# Substitutions in an antibody Fv against a STAS/SEC14 domain-containing protein

The target is a STAS/SEC14 domain-containing protein from Nonlabens.

Target sequence: MRPIKYIELGYAEIFIFQDYLINQIKDGVTVSMEHVHVLRDIIEENFGDRDLVYISNRVGSYSVDPLVYPQVTLIDNLLGMAIITDNVLHEKSVQFEQLFYKRELKVFKTFEDSIAWAAGLVRKAKEAARLE

Starting Fv, with heavy and light chains each numbered sequentially: VH: DVQLQESGPSLVKPSQTLSLTCSVTGDSIKVPGFSWIRKFPGNRLEYMGYVIIQGNTKYNPSLKSRISITRDTSKNQYYLDLNSVTTEDTATYYCANLIDNYWGQGTLVTVSA VL: DIVLTQSPATLSVTPGNSVSLSCRASQSIYKLLHWYQQKSHESPRLLIKAASRLESGIPSRFSGSGSGTDFTLSINSVETEDFGMYFCQQSYTSNYTFGGGTKLEIK

Backbone model:
Amino acid sequence: MRPIKYIELGYAEIFIFQDYLINQIKDGVTVSMEHVHVLRDIIEENFGDRDLVYISNRVGSYSVDPLVYPQVTLIDNLLGMAIITDNVLHEKSVQFEQLFYKRELKVFKTFEDSIAWAAGLVRKAKEAARLE
Amino acid sequence: DVQLQESGPSLVKPSQTLSLTCSVTGDSIKVPGFSWIRKFPGNRLEYMGYVIIQGNTKYNPSLKSRISITRDTSKNQYYLDLNSVTTEDTATYYCANLIDNYWGQGTLVTVSA
Amino acid sequence: DIVLTQSPATLSVTPGNSVSLSCRASQSIYKLLHWYQQKSHESPRLLIKAASRLESGIPSRFSGSGSGTDFTLSINSVETEDFGMYFCQQSYTSNYTFGGGTKLEIK
Repeated sequence: MRPIKYIELGYAEIFIFQDYLINQIKDGVTVSMEHVHVLRDIIEENFGDRDLVYISNRVGSYSVDPLVYPQVTLIDNLLGMAIITDNVLHEKSVQFEQLFYKRELKVFKTFEDSIAWAAGLVRKAKEAARLE
Repeated sequence: DVQLQESGPSLVKPSQTLSLTCSVTGDSIKVPGFSWIRKFPGNRLEYMGYVIIQGNTKYNPSLKSRISITRDTSKNQYYLDLNSVTTEDTATYYCANLIDNYWGQGTLVTVSA
Repeated sequence: DIVLTQSPATLSVTPGNSVSLSCRASQSIYKLLHWYQQKSHESPRLLIKAASRLESGIPSRFSGSGSGTDFTLSINSVETEDFGMYFCQQSYTSNYTFGGGTKLEIK
């Protein structure tokens, strides 16, 4: 699968697709509010008001200030978050993150399954919009 | 439902420490942290800081030398300590969670000699 | 700190008329601006989240708009229960700040 756009941020790599983006945070990063605001700008520039799903590919060891998750929840057209990992420790940290993130959040072992889930969320949102 | 109730002294003398308790009751806790906010005479609101269930805090920089927000998760209680108070600290104090929109009733604390 | 400037400080209105309350931020905060109502002897009540999202249970005569630095709370056909204080609050930084408030009172 080839992205529409690739964005190198120094601390992360972002791959833009039609209805989702994939974010890969590099080792040793602590994700903070400023990173969320950069993500907002990327979403606005590449999706505008069009619905998308955020896919976190957790290939590196990084930490997240949990108080950024309420901020991500406030991105109107971001329907949910998928987390790709097969590391048991990462799976346990997701349970904690769900206390702060108030939208759809799901863990996957494969990229293919996360994309299918993302497509389902986008399809559901399009159907809801047609019904008003 | 989650209910928040502030408690503590209504009168504190200058130079003392103002100590308040927020008691959290209701359904299973899905609320991961709490804030303290105060309303001065004249209706100005000030965010003081927060604590999350893991113990991490962030404080309003204007208060950081005097404020401590702590918790006892076994009692479902959250605490505000404000050191070295002056009459300028007279306010109604609220515990709240601004993420999930929970507010206590507020408690008036007067700082007077 | 992000300063939120609300205007006017006091707004007198006859019930049935419509009003708009202004909140201006000292820097861009995207849409991370929230509106609260506070009546005498009550806790603040969230009306509008993220500039324009009407909270569940809030009457549809309330609406919010704006992004960046300039935000507006509109009340169509003010009712007697709407009188009180209105505050804006930003969540762009973890050090949340409130505006100075607008008092809505009967004319």

All structures and effects on binding are computed predictions, not measurements.

## Variant 1: light Leu32Gln

Light Leu32, in CDR-L1, rests against target Arg40 and Leu74. What happens when it becomes a polar, uncharged glutamine?

Result: The substitution is predicted to impair binding, and the starting design remains the running best. Light Gln32 still meets target Leu74 and hydrogen-bonds to target Gln71, but light Tyr30 loses its packing on target His37 and its hydrogen bond to target Asp41. Glutamine may fall short because it gives up the packing on target Arg40 without offering an opposite charge.

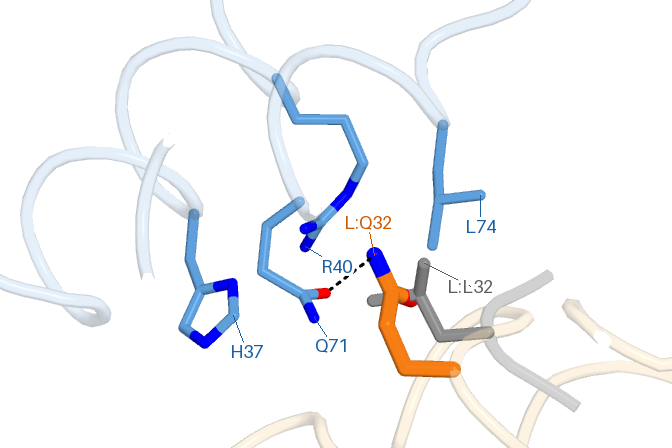
Light Leu32Gln, with the old side chain gray, the new one orange, and target His37, Arg40, Gln71 and Leu74 blue. Throughout, dashed lines are the polar contacts of just the one model drawn; a bond that most other predictions lack is treated as absent in the text.

## Variant 2: light Leu32Glu + His34Met + Ala50Glu

Light Leu32 contacts target Arg40 and Leu74, while light His34 (CDR-L1) and Ala50 (CDR-L2) only graze that leucine. How do two glutamates and a methionine fare here?

Result: They bring a large predicted loss and are dropped. The variant cannot be placed reliably on the target, so no contacts explain the outcome. Crowding or burial of charge near target Leu74 is possible, but no single substitution can be blamed.

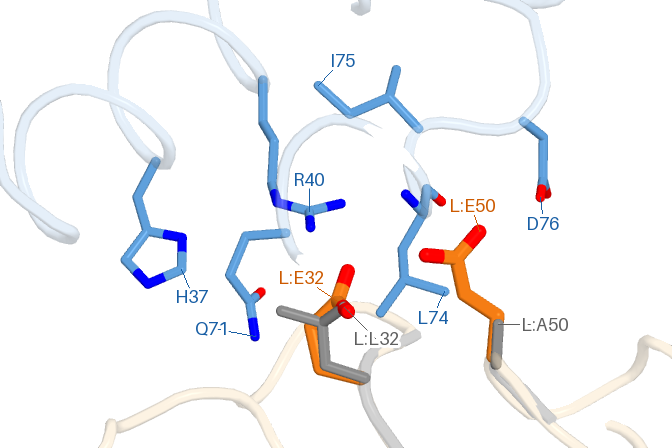
Light Leu32Glu + Ala50Glu, overlaid on the earlier design's pose, with target Arg40, Gln71, Leu74 and Asp76.

## Variant 3: heavy Ile29Leu + light Tyr30Trp + light Ser91Asp

Heavy Ile29 (CDR-H1) has no consistent target contact. Light Tyr30 (CDR-L1) lies against target His37, Arg40 and Asp41, hydrogen-bonding to Asp41 and the His37 backbone. The backbone of light Ser91 (CDR-L3) hydrogen-bonds to target Gln71. What do leucine, tryptophan and aspartate do in these places?

Result: Predicted binding is essentially unchanged, so the starting design stays. Light Trp30 packs against target Arg40, Leu74 and Ile75 without tyrosine's hydrogen bonds. Light Asp91 adds a side-chain hydrogen bond to target Gln71, and heavy Leu29 brushes target Leu99. Nearby, light Lys31 gains a salt bridge to target Asp76, while light Leu32 trades target Arg40 for Gln71. The gains and losses may simply cancel.

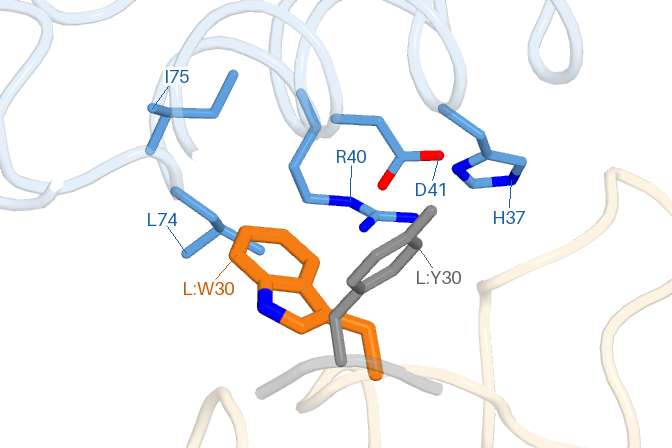
Light Tyr30Trp with target His37, Arg40, Asp41, Leu74 and Ile75.

## Variant 4: heavy Ile52Asp + light Tyr30Arg + light Leu32Asp

Heavy Ile52 (CDR-H2) sits against target Phe100. Light Tyr30 engages target His37, Arg40 and Asp41, and light Leu32 meets target Arg40 and Leu74. What follows when all three binder positions become charged?

Result: This variant is a better predicted binder and becomes the running best. Light Arg30 forms salt bridges with target Asp41 and Glu44, although it lies against the like-charged target Arg40. Light Asp32 pairs with that Arg40, hydrogen-bonds to target Gln71 and still touches target Leu74. Heavy Asp52 and Ile53 now contact target Phe96, while light Ser91 loses its bond to target Gln71.

The light-chain pair probably helps by complementing a helix that displays both positive and negative charges. Because the three substitutions arrive together, their separate shares are unknown.

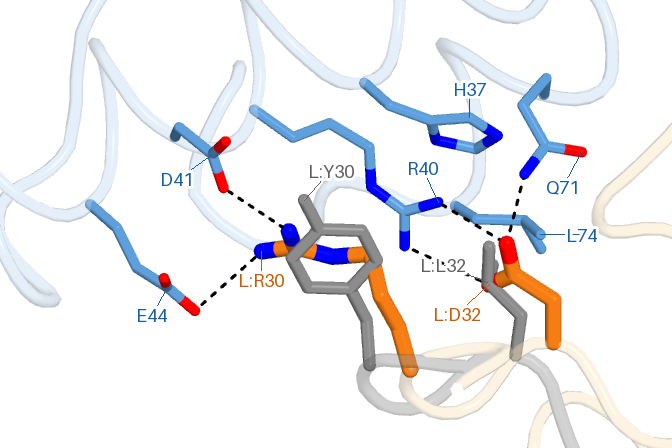
Light Tyr30Arg + Leu32Asp with target Arg40, Asp41, Glu44, Gln71 and Leu74.

## Variant 5: light Asp32Ile + Ala50Arg + Ser94Arg

Light Asp32 engages target Arg40, Gln71 and Leu74. Light Ala50 just reaches target Leu74, and light Ser94 (CDR-L3) skims target Met33, Asp65 and Leu67. What is the effect of an isoleucine and two arginines?

Result: The combination is predicted to diminish binding sharply and is not kept. No dependable bound arrangement emerges. Removing an acid and adding positive charge near target Arg40 could cause repulsion, though this variant cannot separate the three effects.

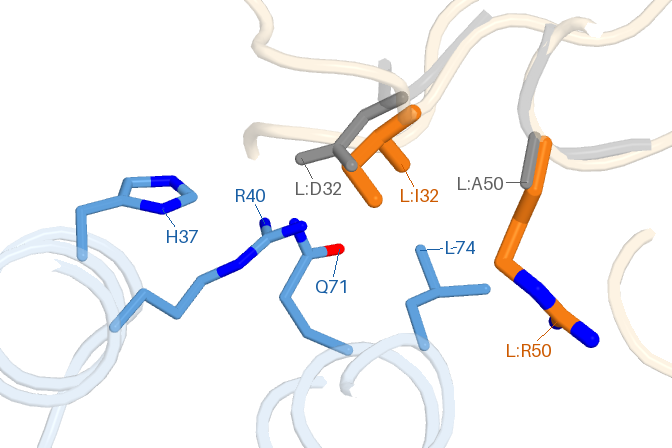
Light Asp32Ile + Ala50Arg, overlaid on the earlier design's pose, with target His37, Arg40, Gln71 and Leu74.

## Variant 6: heavy Pro32Tyr

Heavy Pro32, in CDR-H1, nestles against target Leu99 and Phe100. How does this hydrophobic patch respond to an aromatic ring?

Result: There is no clear predicted change, and proline stays. Heavy Tyr32 packs against target Phe100 but not Leu99. Elsewhere, heavy Asn56 gains packing with target Pro66, and heavy Lys58 with target Asp65 and Leu67. The larger ring seems to redistribute contact without net benefit.

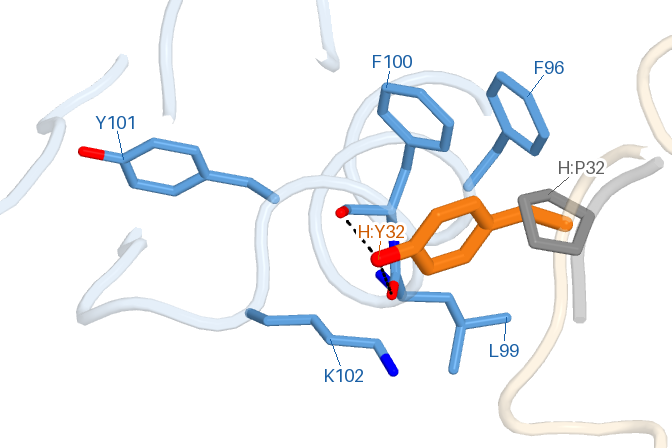
Heavy Pro32Tyr with target Phe96, Leu99, Phe100, Tyr101 and Lys102.

## Variant 7: light Thr93Ser

Light Thr93, in CDR-L3, makes glancing contact with target Met33. Does removing its methyl group matter?

Result: Predicted binding holds level, and threonine is retained. Light Ser93 touches target Met33 just as faintly, which suggests that the methyl group contributes little.

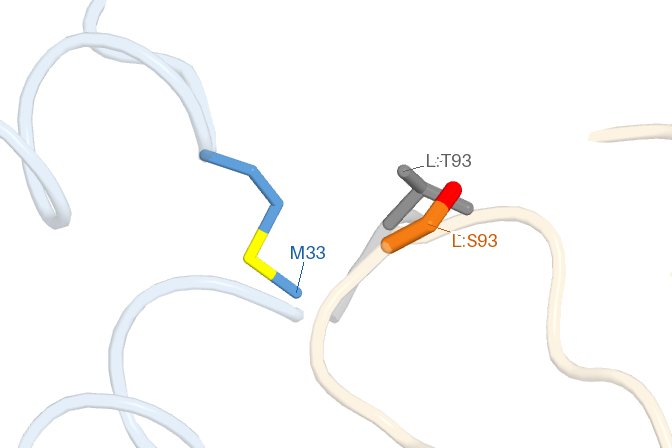
Light Thr93Ser with target Met33.

## Variant 8: light Ala50Arg

Light Ala50 lies at the edge of contact with target Leu74. What does arginine do here on its own, with light Asp32 in place?

Result: It causes a large predicted loss, so alanine stays. The complex cannot be modelled with confidence, leaving the cause uncertain, but a long, charged side chain may not fit beside target Leu74. That reading also suits the glutamate in variant 2. This substitution alone could account for the outcome of variant 5.

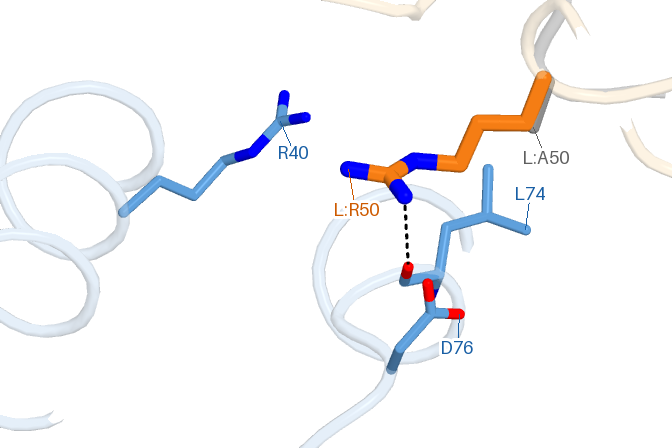
Light Ala50Arg with target Arg40, Leu74 and Asp76.

## Variant 9: heavy Gln54Asn

Heavy Gln54, in CDR-H2, leans on target Phe96. What if its side chain is one carbon shorter?

Result: The variant is a comparable predicted binder, and glutamine remains. Heavy Asn54 still reaches target Phe96, so either length appears adequate.

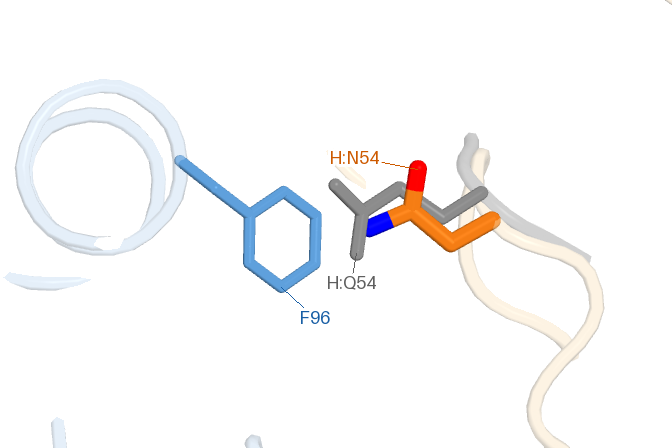
Heavy Gln54Asn with target Phe96.

## Variant 10: heavy Tyr50Met

Heavy Tyr50, in CDR-H2, packs against target Leu67 and Phe100 in the running best. How does a flexible methionine compare?

Result: Neither a gain nor a loss is predicted, and tyrosine is kept. Heavy Met50 merely brushes target Pro66. The contacts do not explain why giving up the ring's packing costs so little.

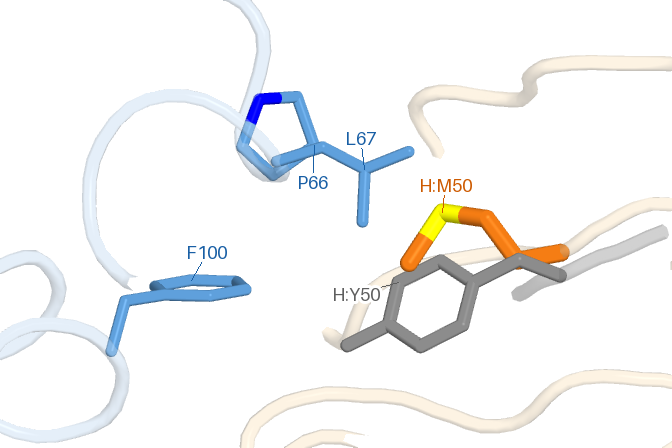
Heavy Tyr50Met with target Pro66, Leu67 and Phe100.

## Variant 11: heavy Asn101Asp

Heavy Asn101, in CDR-H3, makes no lasting contact with the target. What comes of exchanging its amide for a carboxylate?

Result: The substitution is predicted to improve binding and joins the running best. Heavy Asp101 has no steady partner on the target either, so contacts offer no explanation. An effect on loop shape or longer-range electrostatics is conceivable.

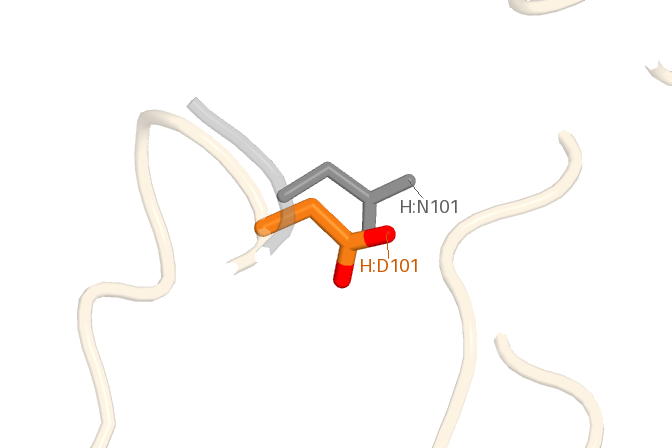
Heavy Asn101Asp, with no target residue near enough to draw.

## Variant 12: light Arg30Thr + Ser94Met + Tyr96Ser

Light Arg30 lies against target Arg40 and forms salt bridges with target Asp41 and Glu44. In CDR-L3, light Ser94 now hydrogen-bonds to target Asp65, and light Tyr96 rests on target Leu67. How do threonine, methionine and serine compare?

Result: This is a far poorer predicted binder, and the running best stands. Light Thr30 only grazes target Arg40, and light Ser96 has no steady contact. Light Met94 exchanges the hydrogen bond for packing on target Met33 and Leu67, while light Ser91 gains hydrogen bonds to target Gln71. The lost salt bridges and aromatic packing probably outweigh these additions, though neither loss is isolated.

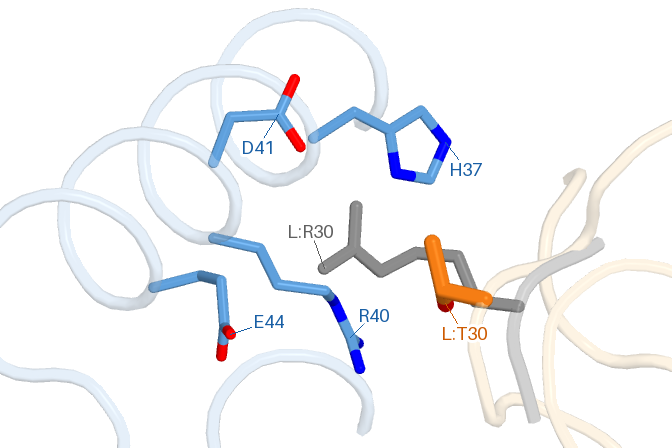
Light Arg30Thr with target His37, Arg40, Asp41 and Glu44.

## Variant 13: heavy Lys58Tyr

Heavy Lys58, in CDR-H2, forms a salt bridge with target Asp65. What happens when an uncharged aromatic residue replaces it?

Result: Tyrosine is predicted to boost binding and is carried forward. Heavy Tyr58 packs against target Leu67, as does light Ser94, which gives up its hydrogen bond to target Asp65. Light Arg53 also no longer sits close to the like-charged target Arg103. Covering the leucine may be worth more than the salt bridge, since water competes for charged groups.

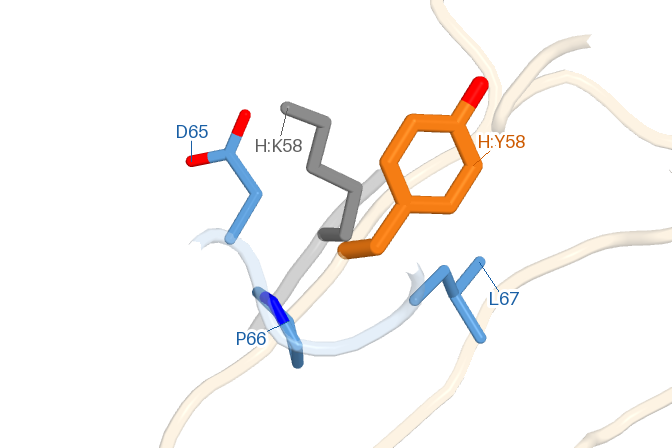
Heavy Lys58Tyr with target Asp65, Pro66 and Leu67.

## Variant 14: heavy Asp101Asn + light Arg30Tyr + light Asp32Leu

Heavy Asp101 has no steady target contact. Light Arg30 pairs with target Asp41 and Glu44, and light Asp32 engages target Arg40, Gln71 and Leu74. What if all three return to their starting residues?

Result: A large predicted loss follows, with no trustworthy placement on the target, and the running best is unchanged. Losing the light-chain salt bridges is a plausible cause, but reversing heavy Asn101Asp may contribute too. The starting design does dock with these same residues, so their effect appears to depend on what occupies heavy positions 52 and 58.

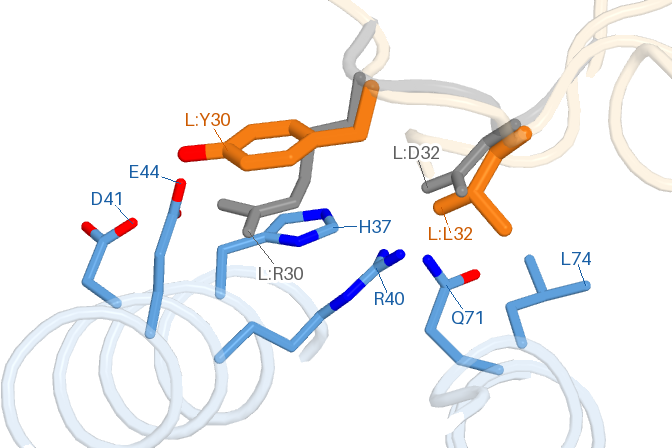
Light Arg30Tyr + Asp32Leu, overlaid on the earlier design's pose, with target Arg40, Asp41, Glu44, Gln71 and Leu74.

## Heavy Ile52Asp + Lys58Tyr + Asn101Asp with light Tyr30Arg + Leu32Asp

The overall best is variant 13, which carries these five substitutions. It is a far better predicted binder than the starting design, and its interface is modelled with confidence.

Final sequence: VH: DVQLQESGPSLVKPSQTLSLTCSVTGDSIKVPGFSWIRKFPGNRLEYMGYVDIQGNTYYNPSLKSRISITRDTSKNQYYLDLNSVTTEDTATYYCANLIDDYWGQGTLVTVSA VL: DIVLTQSPATLSVTPGNSVSLSCRASQSIRKDLHWYQQKSHESPRLLIKAASRLESGIPSRFSGSGSGTDFTLSINSVETEDFGMYFCQQSYTSNYTFGGGTKLEIK

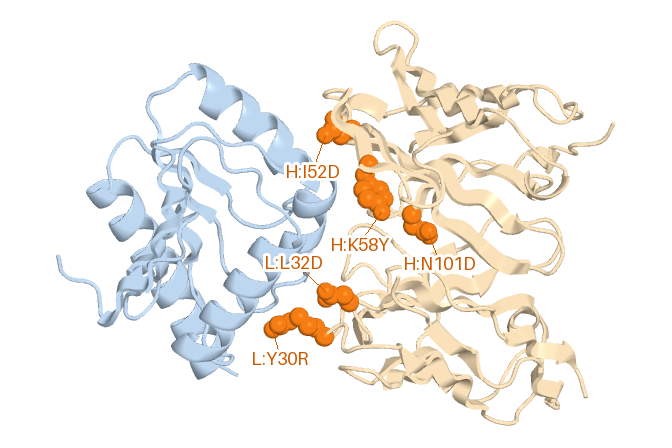
The whole final complex, with the target pale blue, the binder pale orange and the side chains that differ from the start as orange spheres.

## What this target wants from a binder

The predictions favor complementary charges along the target helix bearing Arg40, Asp41 and Glu44. A long, basic light Arg30 reaches the two acids, while a short, acidic light Asp32 meets target Arg40 and Gln71. The evidence for this pair comes from combined substitutions. On either side, light Tyr92 contacts target His37, and light Arg53 bonds to target Asp76 and the Thr73 backbone.

Around target Leu67 they favor aromatic packing, supplied by heavy Tyr58 together with heavy Tyr50 and light Tyr96, although methionine is tolerated at heavy 50. Heavy Asp52, Ile53 and Gln54 cover target Phe96, and the nonpolar heavy Pro32 and Ile99 between them cover target Pro70, Leu99 and Phe100. Aspartate is preferred to asparagine at heavy 101 despite having no steady contact. The alternatives tried at heavy 32, heavy 54 and light 93 make little predicted difference.

The predictions argue against arginine, and perhaps any long, charged residue, at light 50, where small alanine is accommodated. They also disfavor glutamine in place of leucine at light 32, and combinations that strip the charges from light 30 or 32.